# Editing a nanobody against a YlbF family regulator

The target is a YlbF family regulator from Anaeromyxobacter sp. PSR-1.

Target sequence: MTLSDHADRERVLSSTDRLVEALKSTPAVQRFAEASHRFETDPDVRSIVDALQRFQRVQQSGGMSERELEAARDAQARFRNNGVVQSFIAAQGAVQSLLQEANRVVSETLGLDFAQTGGPAGGGC

Starting nanobody, numbered sequentially along the chain: QVQLVESGGGLVQAGGSLRLSCAASGSIFIILSMGWYRQAPGKQRELVAAISHFGLIDYADSVKGRFTLSRDNAKNTVYLQMNSLKPEDTAVYYCNVEGFRDYWGQGTQVTVSS

The predicted pose of the binder on its target:
Amino acid sequence: MTLSDHADRERVLSSTDRLVEALKSTPAVQRFAEASHRFETDPDVRSIVDALQRFQRVQQSGGMSERELEAARDAQARFRNNGVVQSFIAAQGAVQSLLQEANRVVSETLGLDFAQTGGPAGGGC
Amino acid sequence: QVQLVESGGGLVQAGGSLRLSCAASGSIFIILSMGWYRQAPGKQRELVAAISHFGLIDYADSVKGRFTLSRDNAKNTVYLQMNSLKPEDTAVYYCNVEGFRDYWGQGTQVTVSS
Repeated sequence: MTLSDHADRERVLSSTDRLVEALKSTPAVQRFAEASHRFETDPDVRSIVDALQRFQRVQQSGGMSERELEAARDAQARFRNNGVVQSFIAAQGAVQSLLQEANRVVSETLGLDFAQTGGPAGGGC
Repeated sequence: QVQLVESGGGLVQAGGSLRLSCAASGSIFIILSMGWYRQAPGKQRELVAAISHFGLIDYADSVKGRFTLSRDNAKNTVYLQMNSLKPEDTAVYYCNVEGFRDYWGQGTQVTVSS
């Protein structure tokens, strides 16, 4: 590695740090951090997740009775329809859209598929 | 962007077997469930089998004991092993991935002849 290669790498890494700071300041990333925290700490979500994990263990260990299957379906519906869960899923989608746009800009500027999204055109979205 | 790659459909005699596969590729999301639905002509699309994020598997009553859903977590891929096939299993089978939006495959035809 030459001195020039080292200086070039340091410039890229420094610029990447600035990009990360810009991304962290966006509403999408801030909302994702808030929603993630709520998802991990909400008592109702924790209760539902604990039930689902217990049902999964029962199913693995020998299968489930009809009553247990009904209860597991109800718990999955409660998870799916929970407002904190829905907010977290939506916030993740918003961050994915932001990152796809950032990838598109980089890919178009460099004339290559930067994050290797593998789309039909070989570039971002 | 999520892409679903389906394979394994075809024509088979009653009592035979088929194995369907569906791979989800693209950006990683929280996946609430992955699985299979089917639609016969003139009927509504119905659940066949799905596996939740937590590994819980749900089967339609009409396929219990005959169909087995499995998942390769490393590849975001689900497999549907269909045994003891009956003419009433004839339908277009669609892969479904549920996340921040629903993703559907193109569908694969399964035809069971008597």

All structures and binding outcomes here are computed predictions, not measurements.

## The CDR1 and CDR2 loops

Problem 1. In the starting binder, our first reference, Ile28 makes a backbone hydrogen bond to target Gln96, and Ile30 rests against target Phe88 and Gln92. True or false: Ile28Val with Ile30Ser strengthens predicted binding.

Solution. False; predicted binding weakens, and the edits are dropped. Val28 loses its backbone bond. Ser30 hydrogen-bonds to target Gln92 but gives up the packing, which a small polar side chain probably cannot replace.

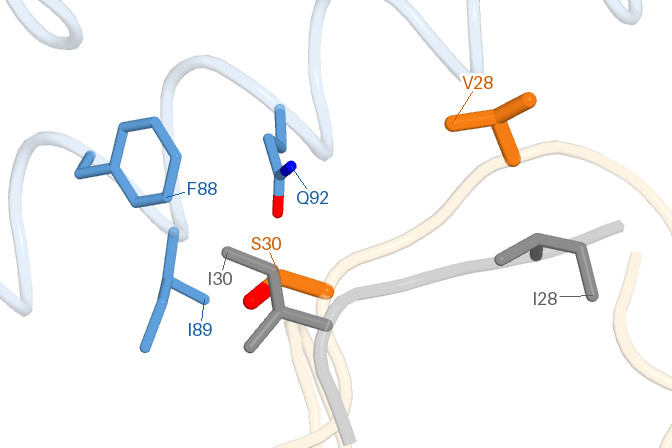
Ile30Ser and Ile28Val with target Phe88, Ile89 and Gln92; old side chains are gray, new ones orange and target residues blue. The close-ups each come from a single predicted structure, whose polar contacts are dashed; a bond that most other predictions lack is treated as absent in the text.

Problem 2. Binder Ile28 bonds through its backbone to target Gln96, and Ser52 hydrogen-bonds to target Gln76. Do Ile28Tyr and Ser52Thr make a weaker predicted binder?

Solution. No, a stronger one is predicted, and it becomes the reference. Tyr28 keeps the backbone bond, while Thr52 packs against target Gln76. The pose shifts, bringing binder Phe29 onto target Val95 and binder Leu56 off target Gln76. The new packing may help, but neither edit is isolated.

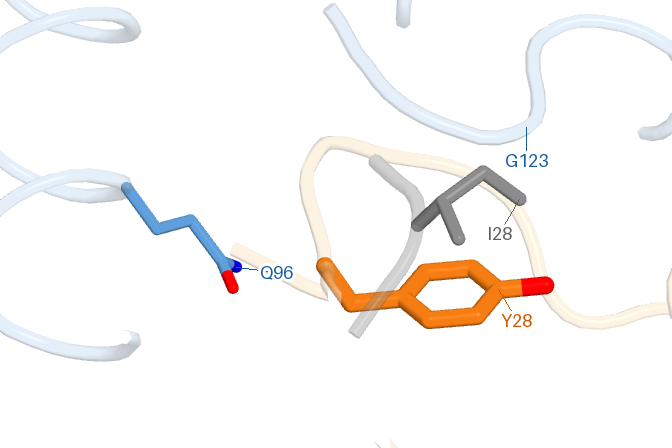
Ile28Tyr with target Gln96 and Gly123.

Problem 3. Binder Ser27 contacts target Gln96 and Gln100. Asp58 forms a salt bridge with target Arg73, which Tyr59 only grazes. In what direction, if any, would Ser27Gly, Asp58His and Tyr59Pro move predicted binding?

Solution. Downward in the model, so the reference stays. His58 lies against target Ala72 and Arg73 without the bridge, and in a shifted pose binder residues 27 and 28 lose their backbone bonds to target Gln96. Either loss could contribute.

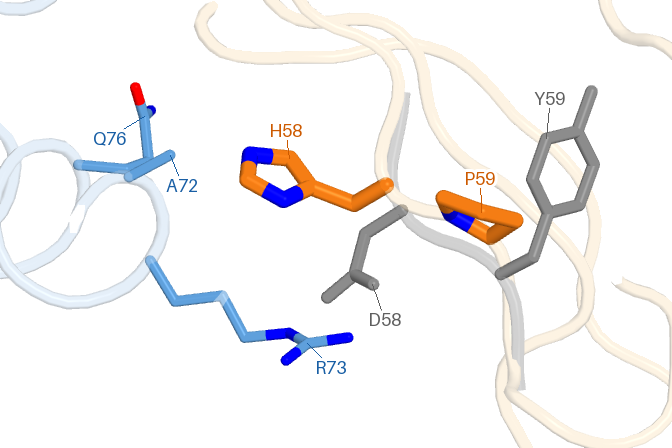
Asp58His and Tyr59Pro with target Ala72, Arg73 and Gln76.

Problem 4. Binder Ser27 touches target Gln100 and makes a backbone bond to target Gln96, while Thr52 leans on target Gln76. True or false: Ser27Leu with Thr52Ala strengthens predicted binding.

Solution. True, predicted binding improves, and this variant becomes the reference. Both new residues only brush the target, although binder Leu56 gains packing against target Ala72. The contacts do not readily explain the gain.

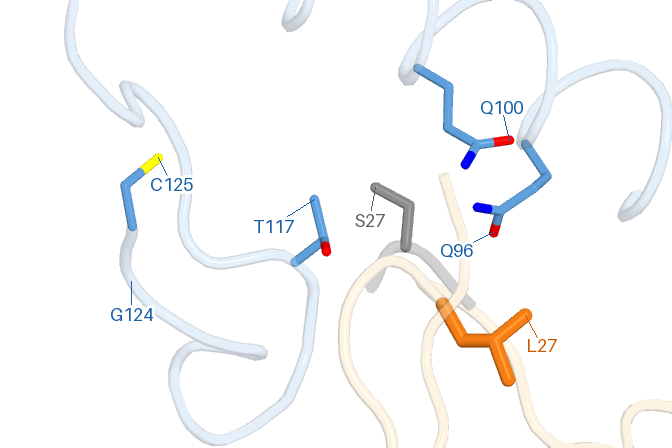
Ser27Leu with target Gln96, Gln100 and Thr117.

## Around the tip of CDR2

Problem 5. Binder Phe54 sits against target Val49, Leu52 and Phe79, and Leu56 against target Phe55, Gln56, Gln59 and Ala72. Do Phe54Leu and Leu56Pro weaken predicted binding?

Solution. Yes, predicted binding is far weaker, and the reference stands. The pose shifts, with Leu54 retaining only target Leu52 and Pro56 only target Ala72. Smaller side chains probably underfill this largely hydrophobic surface, and proline may distort the loop.

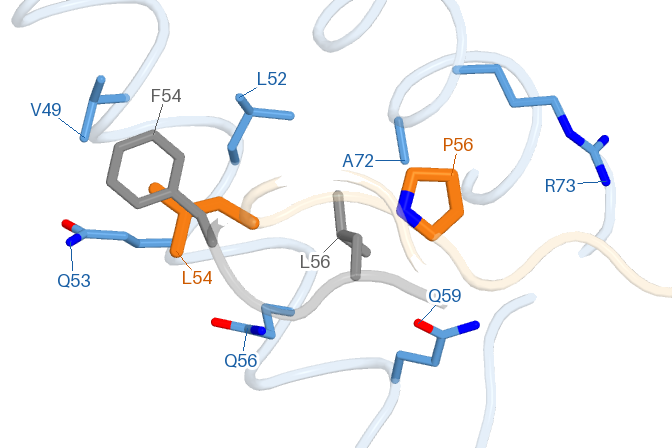
Leu56Pro and Phe54Leu with target Val49, Leu52, Gln56 and Ala72.

Problem 6. Binder Gly26 makes backbone hydrogen bonds to target Gln96 and Thr117, as Ile57 does to target Gln59. Which way, if at all, would Gly26Ser and Ile57Pro move predicted binding?

Solution. Sharply downward in the prediction; both edits are dropped. No reliable pose emerges, so new contacts are unknown. Replacing glycine and introducing proline both restrict the backbone, possibly disrupting those bonds.

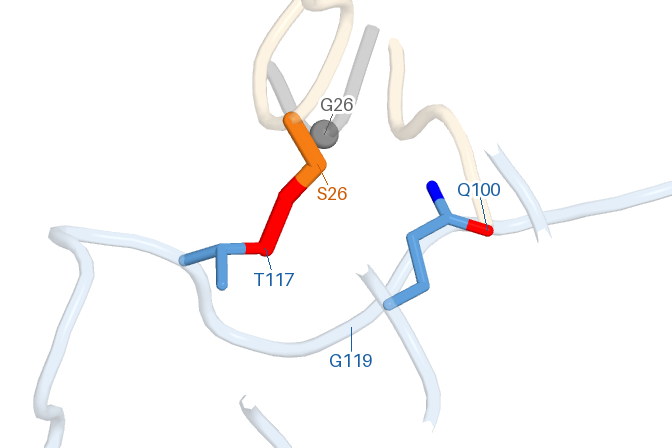
Gly26Ser with target Gln100, Thr117 and Gly119.

Problem 7. Binder Leu27 grazes target Gln96 and Thr117, while Leu56 nestles among target Phe55, Gln56, Gln59 and Ala72. True or false: Leu27Tyr with Leu56His strengthens predicted binding.

Solution. False; predicted binding gets much weaker, and the reference stays. The binder cannot be placed with confidence. Polar histidine may suit leucine's site poorly, though the bulky tyrosine could also be responsible.

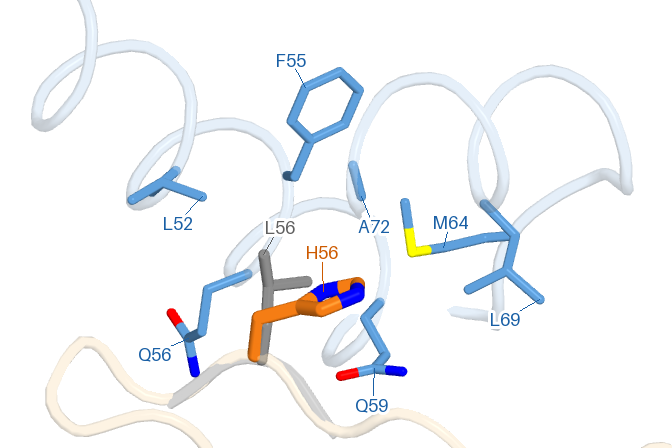
Leu56His, laid onto the reference pose, with target Phe55, Gln56, Gln59 and Ala72.

Problem 8. Binder Leu32 contacts target Phe79, Arg80 and Ile89, Leu56 spans target Phe55, Gln56, Gln59 and Ala72, and Asp58 pairs with target Arg73. Do Leu32Tyr, Leu56Phe and Asp58Thr make a weaker predicted binder?

Solution. Yes, weaker as modelled, so none is kept. Tyr32 retains leucine's partners, Phe56 trades target Phe55 and Gln56 for target Met64, Leu69 and Gln76, and Thr58 makes no lasting contact. The missing salt bridge is a plausible cost.

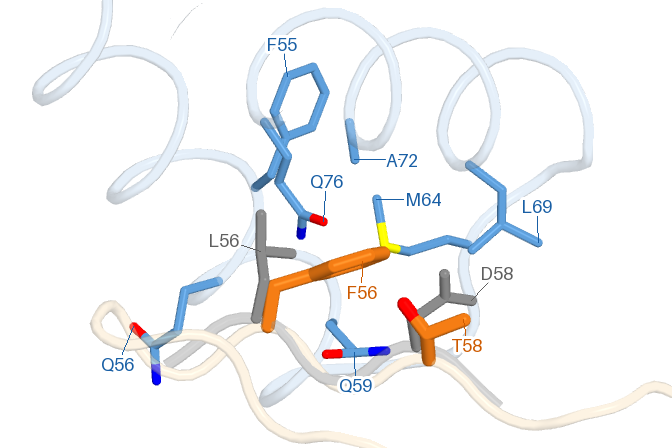
Leu56Phe and Asp58Thr with target Phe55, Met64, Leu69 and Ala72.

## CDR3 and the flanks of the interface

Problem 9. Binder Leu27 lightly touches target Gln96 and Thr117, and Glu98 forms a salt bridge with target Arg80. In what direction, if any, would Leu27Gln and Glu98Asp move predicted binding?

Solution. Far downward in the model, with no dependable pose; the reference stays. Aspartate keeps the charge but is one carbon shorter, so it may reach the arginine poorly. The effect of Leu27Gln cannot be separated out.

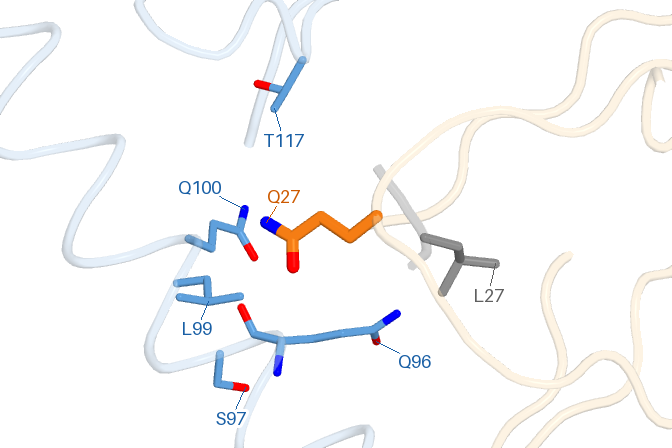
Leu27Gln with target Gln96, Gln100 and Thr117.

Problem 10. Binder Tyr28 now lies against target Gln96, Leu99 and Thr117, while Tyr59 skims target Arg73. True or false: Tyr28Gln with Tyr59Ile strengthens predicted binding.

Solution. False; predicted binding falls steeply, and the edits are dropped. Gln28 loses the packing and the backbone bond to target Gln96, and Ile59 has no steady partner. As the pose shifts, binder Phe29 leaves target Phe32 and Val95, suggesting that Tyr28 helps seat CDR1.

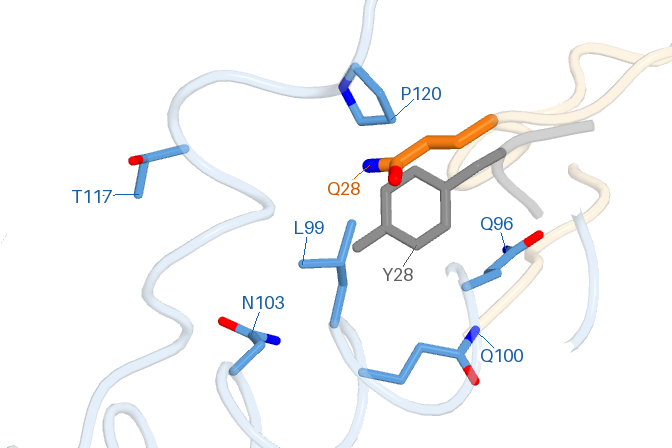
Tyr28Gln with target Gln96, Leu99 and Thr117.

Problem 11. Binder Asp58 and Glu98 form salt bridges with target Arg73 and Arg80, respectively. Do Asp58Leu and Glu98Pro weaken predicted binding?

Solution. Yes, predicted binding is much weaker, and the reference stands. The pose is uncertain, but neither replacement can balance an arginine's positive charge, and proline may also bend CDR3.

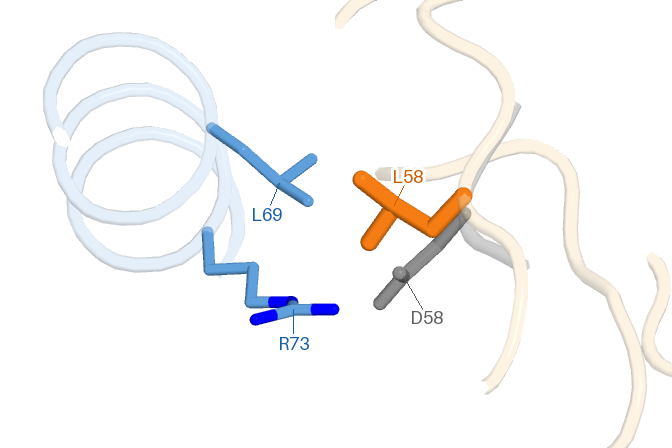
Asp58Leu, laid onto the reference pose, with target Leu69 and Arg73.

Problem 12. Binder Glu98 pairs with target Arg80, and Phe100 covers target Ile89, Gly93 and Gln96. Which way, if at all, would Glu98Asp and Phe100Met move predicted binding?

Solution. Steeply downward as computed, without a trustworthy pose; neither edit is kept. The shorter acid is again suspect. A flat ring may also fit over the target helix's glycine better than flexible methionine does.

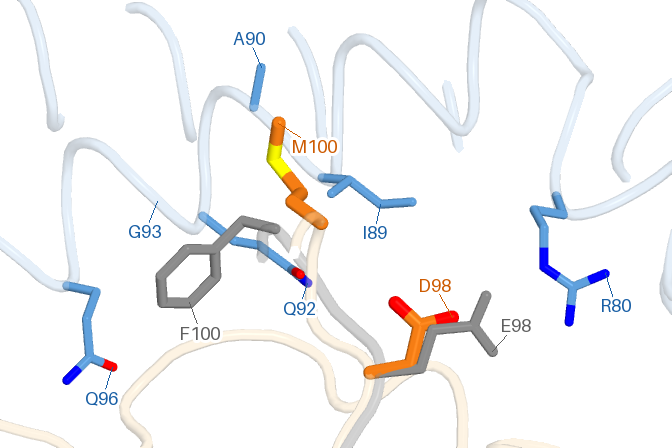
Phe100Met and Glu98Asp, laid onto the reference pose, with target Arg80, Ile89 and Gly93.

## Glycines and aromatic rings across the loops

Problem 13. Binder Gly55 brushes target Gln56 and Gln59, Ile57 bonds through its backbone to target Gln59, and Gly99 grazes target Ile89. True or false: Gly55Asn, Ile57Leu and Gly99Glu strengthen predicted binding.

Solution. False; predicted binding is far weaker, and the reference stays. No reliable pose is available to explain why. Larger residues in place of the glycines might crowd the interface or reshape the loops.

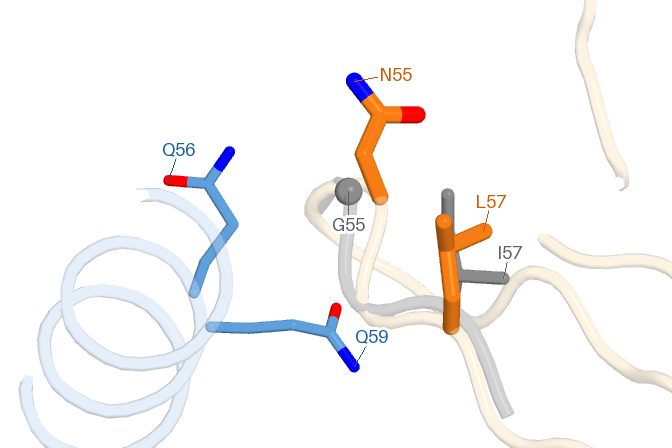
Ile57Leu and Gly55Asn with target Gln56 and Gln59.

Problem 14. Binder Tyr28 rests on target Gln96, Leu99 and Thr117, and Phe54 on target Val49, Leu52 and Phe79. Do Tyr28Ile and Phe54Thr make a weaker predicted binder?

Solution. Yes, a much weaker one is predicted, and it is discarded. Its placement is unresolved. Both edits swap a broad ring for a short, branched side chain, probably reducing packing at two separate patches.

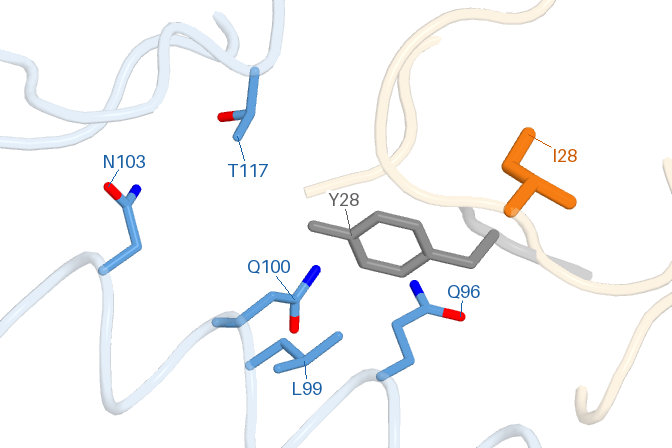
Tyr28Ile with target Gln96, Leu99 and Thr117.

Problem 15. Binder Gly26 hydrogen-bonds to target Gln96 and Thr117, while Gly55 just reaches target Gln56 and Gln59. In what direction, if any, would Gly26Asp and Gly55Tyr move predicted binding?

Solution. Far downward in the prediction; the reference stands. Asp26 loses both backbone bonds, Tyr55 adds no firm contact, and the shifted pose lifts binder Phe29 off target Phe32 and Val95. Glycine at 26 may permit a close approach that aspartate prevents.

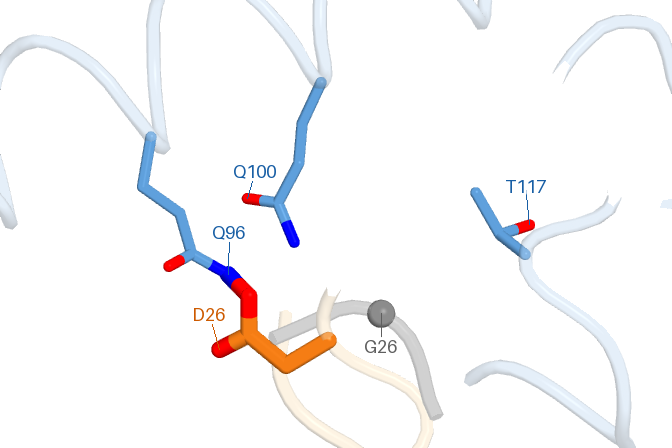
Gly26Asp with target Gln96, Gln100 and Thr117.

Problem 16. Binder Tyr28 contacts target Gln96, Leu99 and Thr117, and Phe100 contacts target Ile89, Gly93 and Gln96. True or false: Tyr28Phe with Phe100Tyr strengthens predicted binding.

Solution. False; predicted binding weakens, and neither edit is kept. Phe28 merely brushes target Gln92, while Tyr100 moves onto target Ile89 and Ala90. Both residues remain aromatic, so the hydroxyl's presence or absence may influence where each ring settles.

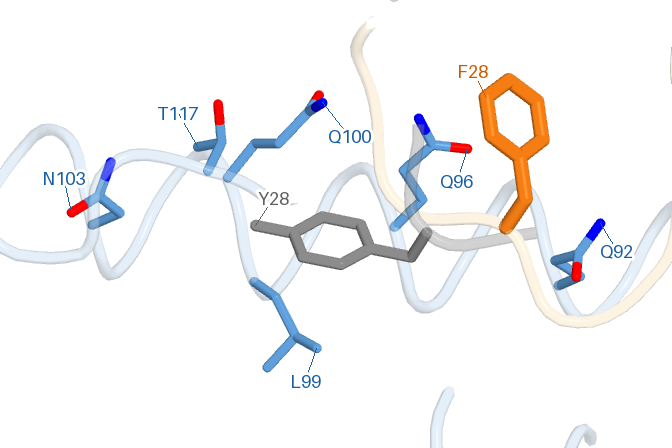
Tyr28Phe with target Gln92, Gln96, Leu99 and Thr117.

Problem 17. Binder Gly26 bonds to target Gln96 and Thr117, and Glu98 pairs with target Arg80. Do Gly26Ala and Glu98Gly weaken predicted binding?

Solution. Yes, predicted binding is far weaker, with no convincing pose, so the reference stays. Gly98 cannot form the salt bridge, and even a methyl group at 26 may hinder the backbone's approach.

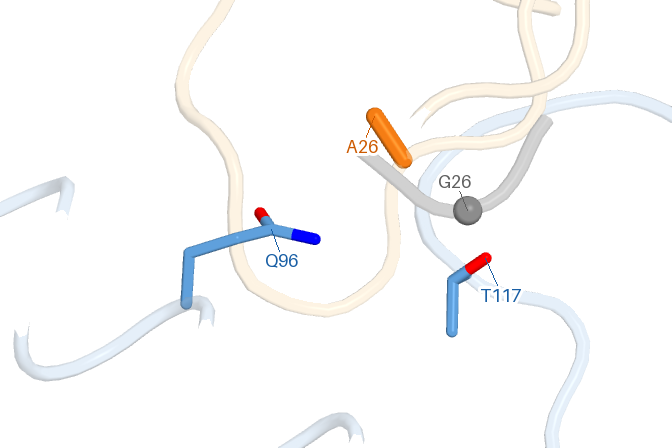
Gly26Ala, laid onto the reference pose, with target Gln96 and Thr117.

Problem 18. Binder Leu27 skims target Gln96 and Thr117, while Phe100 lies over target Ile89, Gly93 and Gln96. Which way, if at all, would Leu27Arg and Phe100His move predicted binding?

Solution. Sharply downward in the model; both edits are dropped. The pose is too uncertain to assign contacts. Smaller, more polar histidine may cover this patch poorly, though the new charge at 27 could also matter.

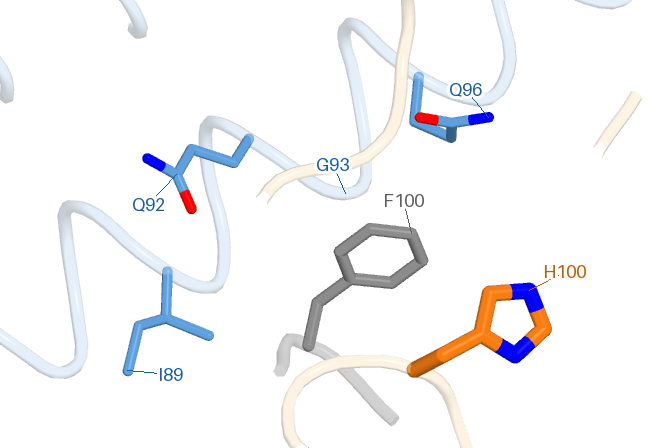
Phe100His, laid onto the reference pose, with target Ile89, Gly93 and Gln96.

Problem 19. Binder Ala52 grazes target Gln76, Phe54 sits against target Val49, Leu52 and Phe79, and Gly99 brushes target Ile89. True or false: Ala52Thr, Phe54Tyr and Gly99Ala strengthen predicted binding.

Solution. True, predicted binding improves, giving a new reference. Thr52 regains packing against target Gln76, and Tyr54 keeps the ring's partners while adding target Gln53. Ala99 still only brushes target Ile89, while binder Ile31 gains target Phe39. Tyrosine plausibly suits a hydrophobic patch with a polar rim, but no edit can be credited alone.

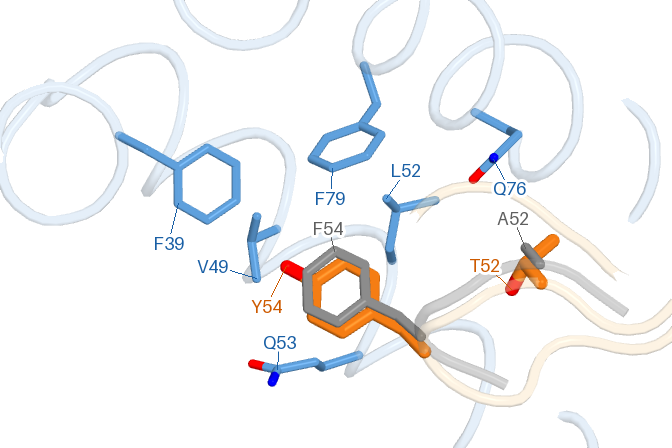
Phe54Tyr and Ala52Thr with target Val49, Leu52, Gln53, Gln76 and Phe79.

## The whole interface

This last variant is the best overall, with far better predicted binding than the start. It carries Ser27Leu, Ile28Tyr, Ser52Thr, Phe54Tyr and Gly99Ala.

Final sequence: QVQLVESGGGLVQAGGSLRLSCAASGLYFIILSMGWYRQAPGKQRELVAAITHYGLIDYADSVKGRFTLSRDNAKNTVYLQMNSLKPEDTAVYYCNVEAFRDYWGQGTQVTVSS

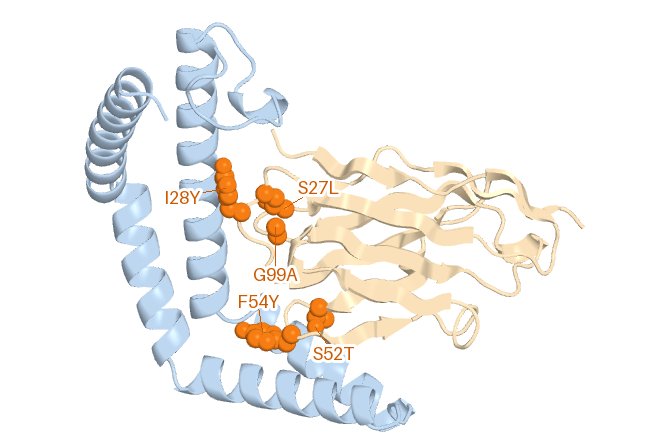
The final complex, with the target pale blue, the binder pale orange and side chains that differ from the start as orange spheres.

Because every variant combines edits, preferences at single positions are inferences. The predictions favor broad packing across the target's helices: tyrosine at binder 28 against target Gln96 and Leu99, an aromatic ring at 54 against target Val49, Leu52 and Phe79, leucine at 56 beside target Phe55 and Ala72, and phenylalanine at 100 over target Ile89 and Gly93. Binder Phe29, Ile31 and Leu32 add hydrophobic contact, though the first two are never varied. Threonine and alanine at 52 both appear in improved variants.

The predictions also favor two salt bridges, binder Asp58 with target Arg73 and binder Glu98 with target Arg80, along with backbone hydrogen bonds from binder Gly26 and Tyr28 to target Gln96 and from binder Ile57 to target Gln59. In the binder, they argue against removing either acid, shortening Glu98, replacing Gly26 or Gly55, shrinking the contact rings, or putting proline into CDR2 or CDR3.